Antibody changes at an acyl carrier protein interface

Target, acyl carrier protein: MASQLDFKELQELSAEILGIDPEQVQMDKSFQRDLAADSLDLVELIAAIEDKYDVELPDEELEKMKTIADLWKFLEQKTAERLEA

Starting antibody Fv, with heavy (HC) and light (LC) chains each numbered sequentially: VH: DVQLQESGPSLVKPSQTLSLTCSVTGDLVRLKIWSWIRKFPGNRLEYMGYVDVRGDADYNPSLKSRISITRDTSKNQYYLDLNSVTTEDTATYYCANRRLKYWGQGTLVTVSA VL: DIVLTQSPATLSVTPGNSVSLSCRASQSVGFFLHWYQQKSHESPRLLIKFMFVLQSGIPSRFSGSGSGTDFTLSINSVETEDFGMYFCQQRLSDIRTFGGGTKLEIK

Backbone model:
Amino acid sequence: MASQLDFKELQELSAEILGIDPEQVQMDKSFQRDLAADSLDLVELIAAIEDKYDVELPDEELEKMKTIADLWKFLEQKTAERLEA
Amino acid sequence: DVQLQESGPSLVKPSQTLSLTCSVTGDLVRLKIWSWIRKFPGNRLEYMGYVDVRGDADYNPSLKSRISITRDTSKNQYYLDLNSVTTEDTATYYCANRRLKYWGQGTLVTVSA
Amino acid sequence: DIVLTQSPATLSVTPGNSVSLSCRASQSVGFFLHWYQQKSHESPRLLIKFMFVLQSGIPSRFSGSGSGTDFTLSINSVETEDFGMYFCQQRLSDIRTFGGGTKLEIK
Repeated sequence: MASQLDFKELQELSAEILGIDPEQVQMDKSFQRDLAADSLDLVELIAAIEDKYDVELPDEELEKMKTIADLWKFLEQKTAERLEA
Repeated sequence: DVQLQESGPSLVKPSQTLSLTCSVTGDLVRLKIWSWIRKFPGNRLEYMGYVDVRGDADYNPSLKSRISITRDTSKNQYYLDLNSVTTEDTATYYCANRRLKYWGQGTLVTVSA
Repeated sequence: DIVLTQSPATLSVTPGNSVSLSCRASQSVGFFLHWYQQKSHESPRLLIKFMFVLQSGIPSRFSGSGSGTDFTLSINSVETEDFGMYFCQQRLSDIRTFGGGTKLEIK
């Protein structure tokens, strides 16, 4: 009905920006520790996520985002807000 | 592709309400957050405010309580009402998405007696 | 309110030369600083997001840099289509603010 989140799409986007294999992008992986993202990679990823999903990631939420699961949870929350409105 | 188009009067008299419409194609107004921006003579840009996915709005404090941003999701449109205008409200008015990536072409509104 | 101060107000350059445009924020905005170009009778065009992320379709002669409060837009080898207004915009607060603009004109 409304747009649905697809984890495979997030995997492919993240892998493209980070220069890694999509299969490495798993829920429990840390951006820095497990996926070797530096701070510039993360800014590039944030920009791509905002464009792909048409969301805005506020500074406070970005400081809390350490893993792929954290990003996924944020996207789920934003999708749910759109459906309830 | 998202397209936005402003419409409304080009001339408004002082003390009246300026009312503009933004028509959106290529996306759904009900699902996103939408903004109004204006550019004054002399090229200063001012972010006026936005309306969110719940239909709640937030406004630039400089406009105090003169501004209202609303939407009609059945028409896929959102609106700007600016009350009690003066000549200082003469500007080109733009609608845009929340992230200010997609902009309308702009509409010049002149406030003159 | 986060105030953005752009300098210079006007910058005259001969095509082929390089320029830098300055934007200073009244408080830190982190990397939440965007750059726009606006030519006469056109809507603003997003050039750079988040201080340095070049947008699709924007020539690589444009680049951005900075830190927290001091930001620079650089144009390497200015071309005639680059003349116009340039604005910085902070996205840290829900109510955005813009700098006053720099007019880039032919010398």

All structures and binding outcomes described here were predicted by computation, and none was measured in an experiment.

Candidate 1. HC Lys32→Arg + HC Arg99→Gln + LC Phe32→Ile gave a poorer predicted binder than the starting baseline. HC Lys32 had formed a salt bridge with target Asp54, and HC Arg99 with target Asp51 and Asp54, while LC Phe32 lay against target Asp59 and Leu62. The candidate could not be placed reliably, so lost charge and lost aromatic surface were only possible causes.

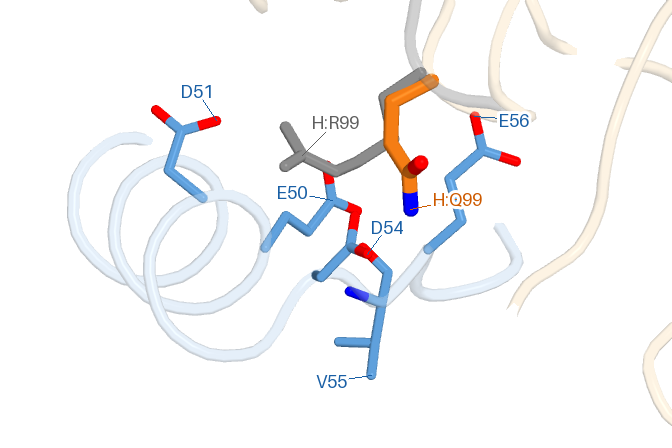
HC Arg99→Gln is shown with the old side chain gray, the new one orange, and target residues, including Asp51 and Asp54, blue. The close-ups each come from a single predicted structure, whose polar contacts are dashed; the text follows the consensus of the predictions, so the two can differ.

Candidate 2. HC Arg54→Lys + LC Phe31→Leu + LC Phe52→Leu also made a poorer predicted binder. Both LC rings had rested on target Val43, with LC Phe52 reaching target Leu40, whereas HC Arg54 only grazed target Ala85. Leucines may have covered this hydrophobic patch less fully, but no dependable structure emerged to show it.

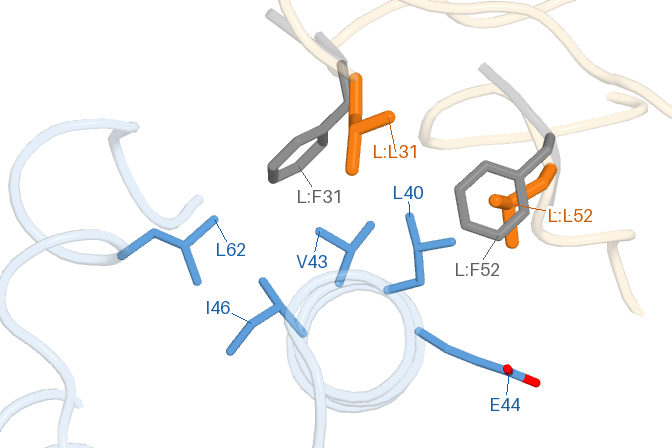
LC Phe52→Leu and LC Phe31→Leu appear beside target Leu40, Val43 and Ile46.

Candidate 3. With HC Leu31→Glu + LC Val53→Gln, the antibody was a poorer predicted binder. The backbone of HC Leu31 had hydrogen-bonded to target Arg82, and LC Val53 had sat against target Ala47. The new contacts were uncertain, though extra negative charge facing an acidic protein, or a longer polar group over the alanine, could have been unfavorable.

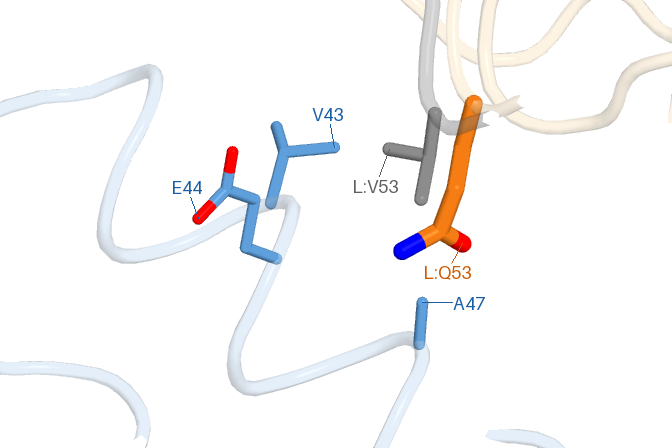
LC Val53→Gln is drawn with target Val43, Glu44 and Ala47.

Candidate 4. LC Phe32→Val + LC Phe50→Tyr yielded a poorer predicted binder. LC Phe32 had covered target Asp59 and Leu62, and LC Phe50 had spanned target Val43, Ile46, Ala47 and Glu50 along a helix. Removing one ring or adding a hydroxyl to the other might have disturbed this packing, but the candidate's position remained unresolved.

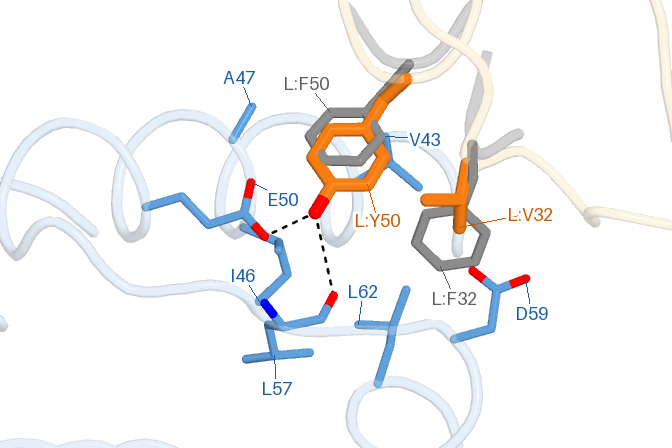
LC Phe50→Tyr and LC Phe32→Val appear with target Ile46, Glu50, Asp59 and Leu62.

Candidate 5. HC Arg98→Lys produced a much better predicted binder and became the baseline. The arginine had formed a salt bridge with target Glu56, which the lysine only brushed. Elsewhere, LC Val53 gained contact with target Glu44, and LC Asp94 came near the similarly charged target Glu56. These contacts did not readily explain so large a gain.

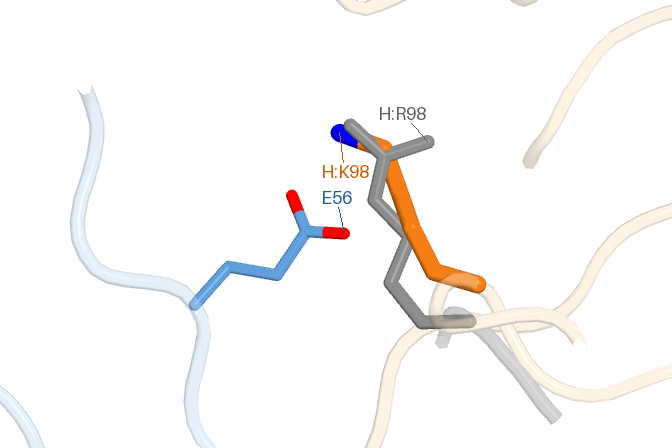
HC Arg98→Lys is shown beside target Glu56.

Candidate 6. HC Arg54→Glu + LC Lys49→Tyr was a much poorer predicted binder than the new baseline. HC Arg54 had lacked a consistent partner, but the framework residue LC Lys49 had paired with target Glu50 and Asp51. No trustworthy arrangement was found. Both changes removed positive charge, plausibly reducing attraction to the acidic surface.

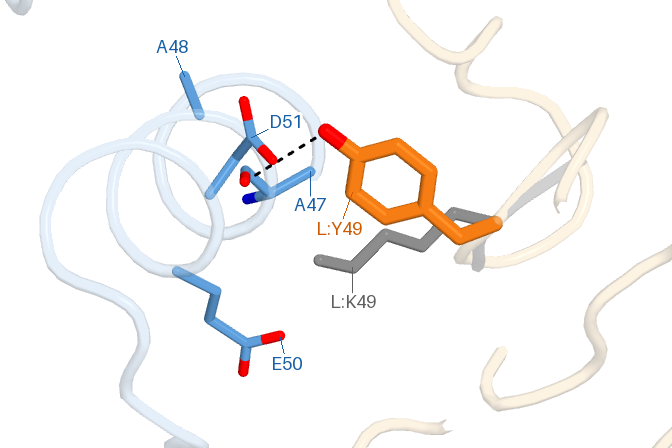
LC Lys49→Tyr is drawn near target Ala47, Glu50 and Asp51.

Candidate 7. Combining HC Asp27→Ala + LC Phe50→Tyr gave a much poorer predicted binder. The alanine removed a negative charge near target Asp54. The tyrosine hydrogen-bonded to target Glu50 but lost contact with target Ile46, and HC Lys32 stopped resting on target Arg82. The lost packing may have outweighed any polar gains.

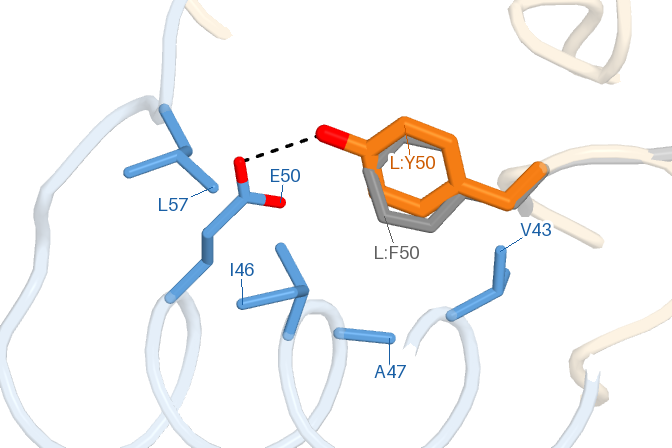
LC Phe50→Tyr appears with target Val43, Ile46, Ala47 and Glu50.

Candidate 8. HC Asp27→Glu + HC Val53→Met made a comparable predicted binder, and the baseline stayed. The glutamate kept a negative charge near target Asp54. The methionine exchanged valine's packing against target Ala85 for glancing contacts with target Arg82 and Ala85, suggesting that extra length offered little here.

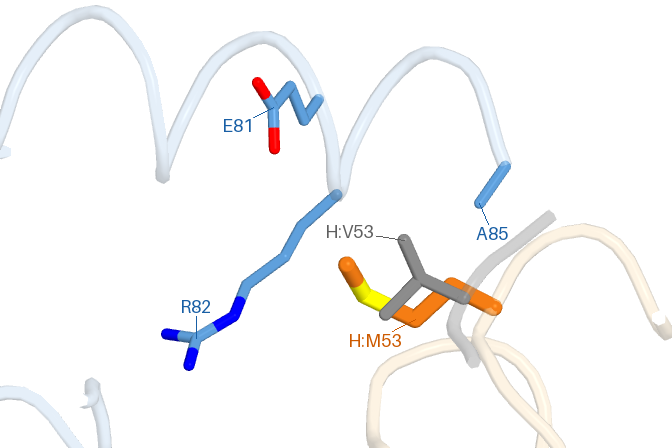
HC Val53→Met is shown with target Glu81, Arg82 and Ala85.

Candidate 9. HC Arg99→Lys left the antibody a much poorer predicted binder. In the third HC binding loop, the arginine had formed salt bridges with target Asp51 and Asp54 and lain against target Glu56. The lysine instead met target Leu18 in a different binding arrangement. Charge alone seemed insufficient, perhaps because arginine's broad guanidinium group can engage two carboxylates more readily.

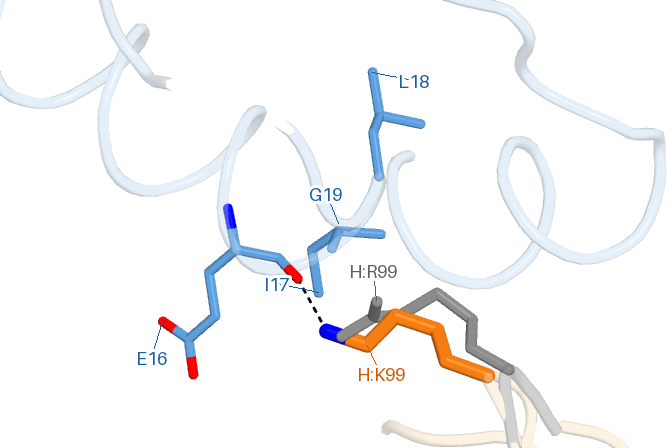
HC Arg99→Lys appears near target Ile17 and Leu18, with the old binder overlaid on the new arrangement.

Candidate 10. LC Lys49→His + LC Phe52→Met + LC Val53→Thr gave neither a better nor a poorer predicted binder and was not kept. The original residues had supplied salt bridges to target Glu50 and Asp51 and packing against target Leu40, Val43, Glu44 and Ala47. The antibody now sat differently, with LC His49 grazing target Gly19 and the other two lacking stable contacts. These losses left the similar outcome unexplained.

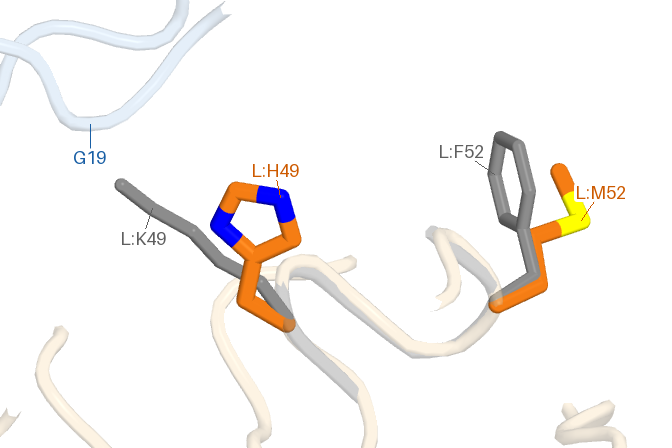
LC Lys49→His and LC Phe52→Met are drawn with target Gly19, with the old binder overlaid on the new arrangement.

Candidate 11. HC Asp27→Asn + HC Arg30→Ala + HC Val53→Ala resulted in a much poorer predicted binder. The asparagine neutralized a charge near target Asp54, HC position 30 lost its faint contact with target Arg82, and both alanines merely skimmed target Ala85, where the valine had packed. Reduced coverage of the target's C-terminal end may have contributed, although the differences looked small for such a decline.

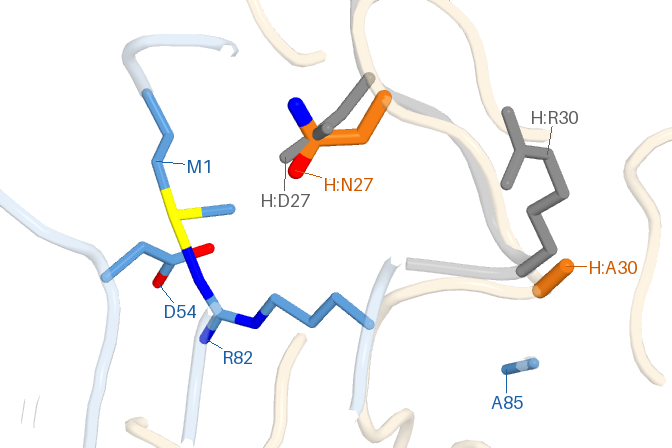
HC Arg30→Ala and HC Asp27→Asn appear with target Asp54, Arg82 and Ala85.

Candidate 12. With HC Gly26→Lys + HC Arg30→Asn + LC Arg91→Lys, the result was a much poorer predicted binder. The two HC residues had made little or no contact. LC Arg91, however, had paired with target Glu50, lain against target Glu56 and hydrogen-bonded to the backbone of target Leu57. Lysine might not have sustained that network, but three changes and an uncertain structure left the cause open.

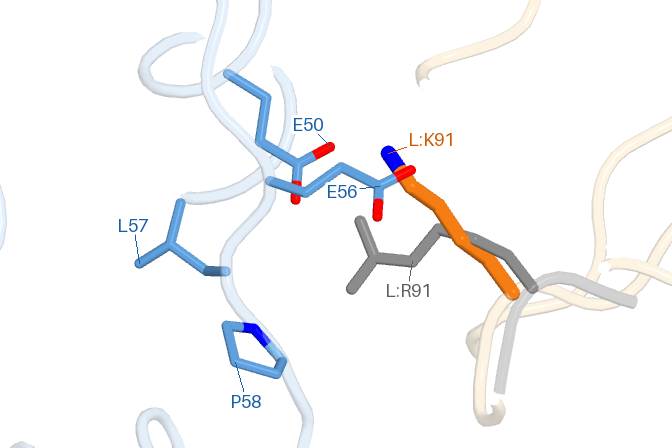
LC Arg91→Lys is shown near target Glu50, Glu56 and Leu57, with the candidate overlaid on the baseline arrangement.

Candidate 13. LC Phe50→Tyr, on its own, made a poorer predicted binder. As in candidate 7, the ring gained a hydrogen bond to target Glu50 and lost contact with target Ile46. The isolated change suggested that fit against this helix mattered more than an added polar bond, consistent with all three candidates carrying this tyrosine.

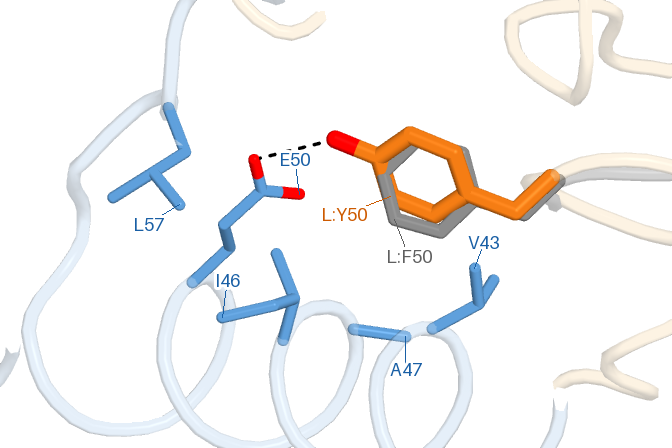
LC Phe50→Tyr is drawn beside target Ile46, Ala47 and Glu50.

Candidate 14. HC Leu28→Ser + HC Leu31→Gln + LC Gly30→Asn gave a better predicted binder, and all three changes entered the baseline. HC position 28 had no lasting contact before or after, and HC Gln31 preserved leucine's packing and backbone hydrogen bond with target Arg82. LC Asn30 added a hydrogen bond to target Asp59 where glycine had offered none, while LC Phe31 gained contact with target Ile46. These additions plausibly helped, though no change was tested alone.

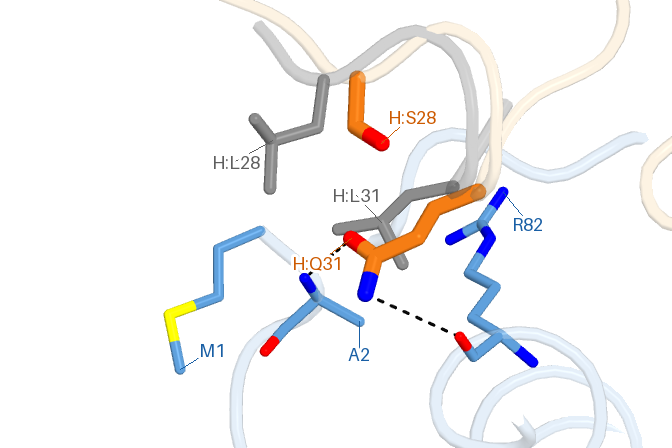
HC Leu31→Gln and HC Leu28→Ser appear with target Met1, Ala2 and Arg82.

Candidate 15. HC Ser28→Leu + LC Gln55→Glu was a better predicted binder and replaced the baseline. The restored leucine still had no consistent partner. LC Gln55 had brushed target Asp51, and the glutamate put a like charge beside it, while LC Lys49 lost its contact with target Ala47 and its salt bridge to target Glu50. The contacts did not account for the improvement.

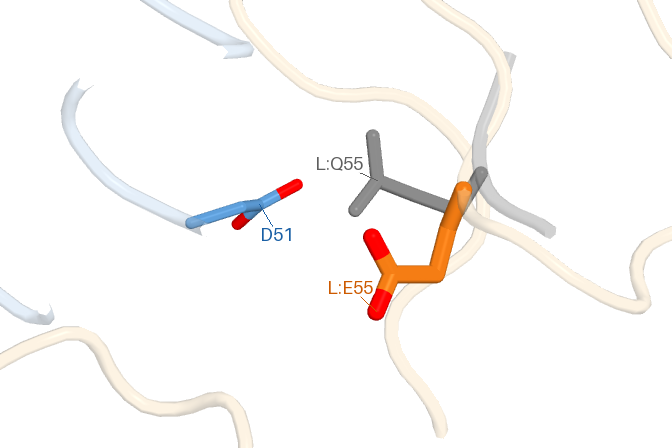
LC Gln55→Glu is shown beside target Asp51.

Candidate 16. HC Arg30→Thr + LC Phe32→Ile + LC Leu92→Ile produced a poorer predicted binder. Both isoleucines retained contact with target Asp59, but LC Ile32 no longer reached target Leu62, and HC Thr30 only grazed target Ala85, where arginine had packed. HC Lys32 also withdrew from target Arg82, and HC Arg99 lost packing against target Asp54. Several small packing losses may have added up.

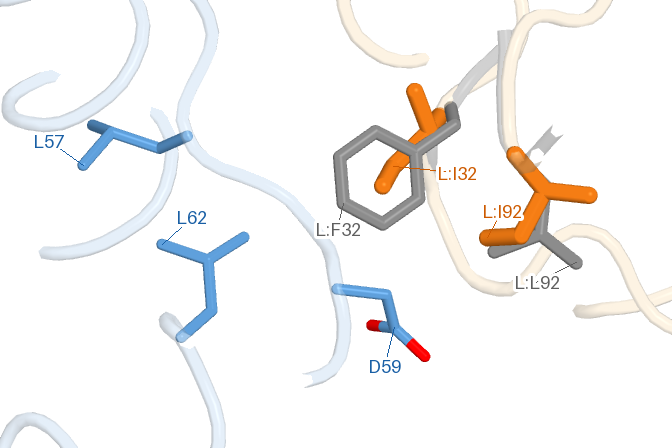
LC Phe32→Ile and LC Leu92→Ile are drawn with target Leu57, Asp59 and Leu62.

The best design overall was candidate 15, a much better predicted binder than the start, with a confidently modelled interface. It carried HC Leu31→Gln + HC Arg98→Lys + LC Gly30→Asn + LC Gln55→Glu.

Final sequence: VH: DVQLQESGPSLVKPSQTLSLTCSVTGDLVRQKIWSWIRKFPGNRLEYMGYVDVRGDADYNPSLKSRISITRDTSKNQYYLDLNSVTTEDTATYYCANKRLKYWGQGTLVTVSA VL: DIVLTQSPATLSVTPGNSVSLSCRASQSVNFFLHWYQQKSHESPRLLIKFMFVLESGIPSRFSGSGSGTDFTLSINSVETEDFGMYFCQQRLSDIRTFGGGTKLEIK

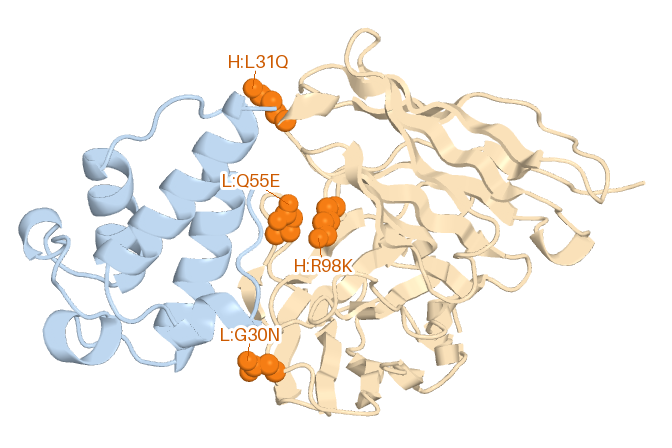
The whole final complex is shown with the target pale blue, the binder pale orange, and side chains that differ from the start as orange spheres.

Against this target, the predictions favored positive side chains facing its acidic stretch: HC Lys32 at target Asp54, HC Arg99 at target Asp51 and Asp54, LC Lys49 at target Asp51, LC Arg91 at target Glu50, and LC Arg96 at target Glu56. Shape appeared to matter too, since arginine was preferred at HC position 99 and lysine at HC position 98. Alongside these charges, the favored designs kept phenylalanines at LC positions 31, 32, 50 and 52 over target Leu40, Val43, Ile46, Ala47 and Leu62, with a compact valine at LC position 53 and a hydrogen-bonding asparagine at LC position 30. The predictions argued against tyrosine at LC position 50 and against treating lysine and arginine as interchangeable. Less directly, through combined changes, they discouraged shrinking the aromatic rings or stripping positive charge from this interface.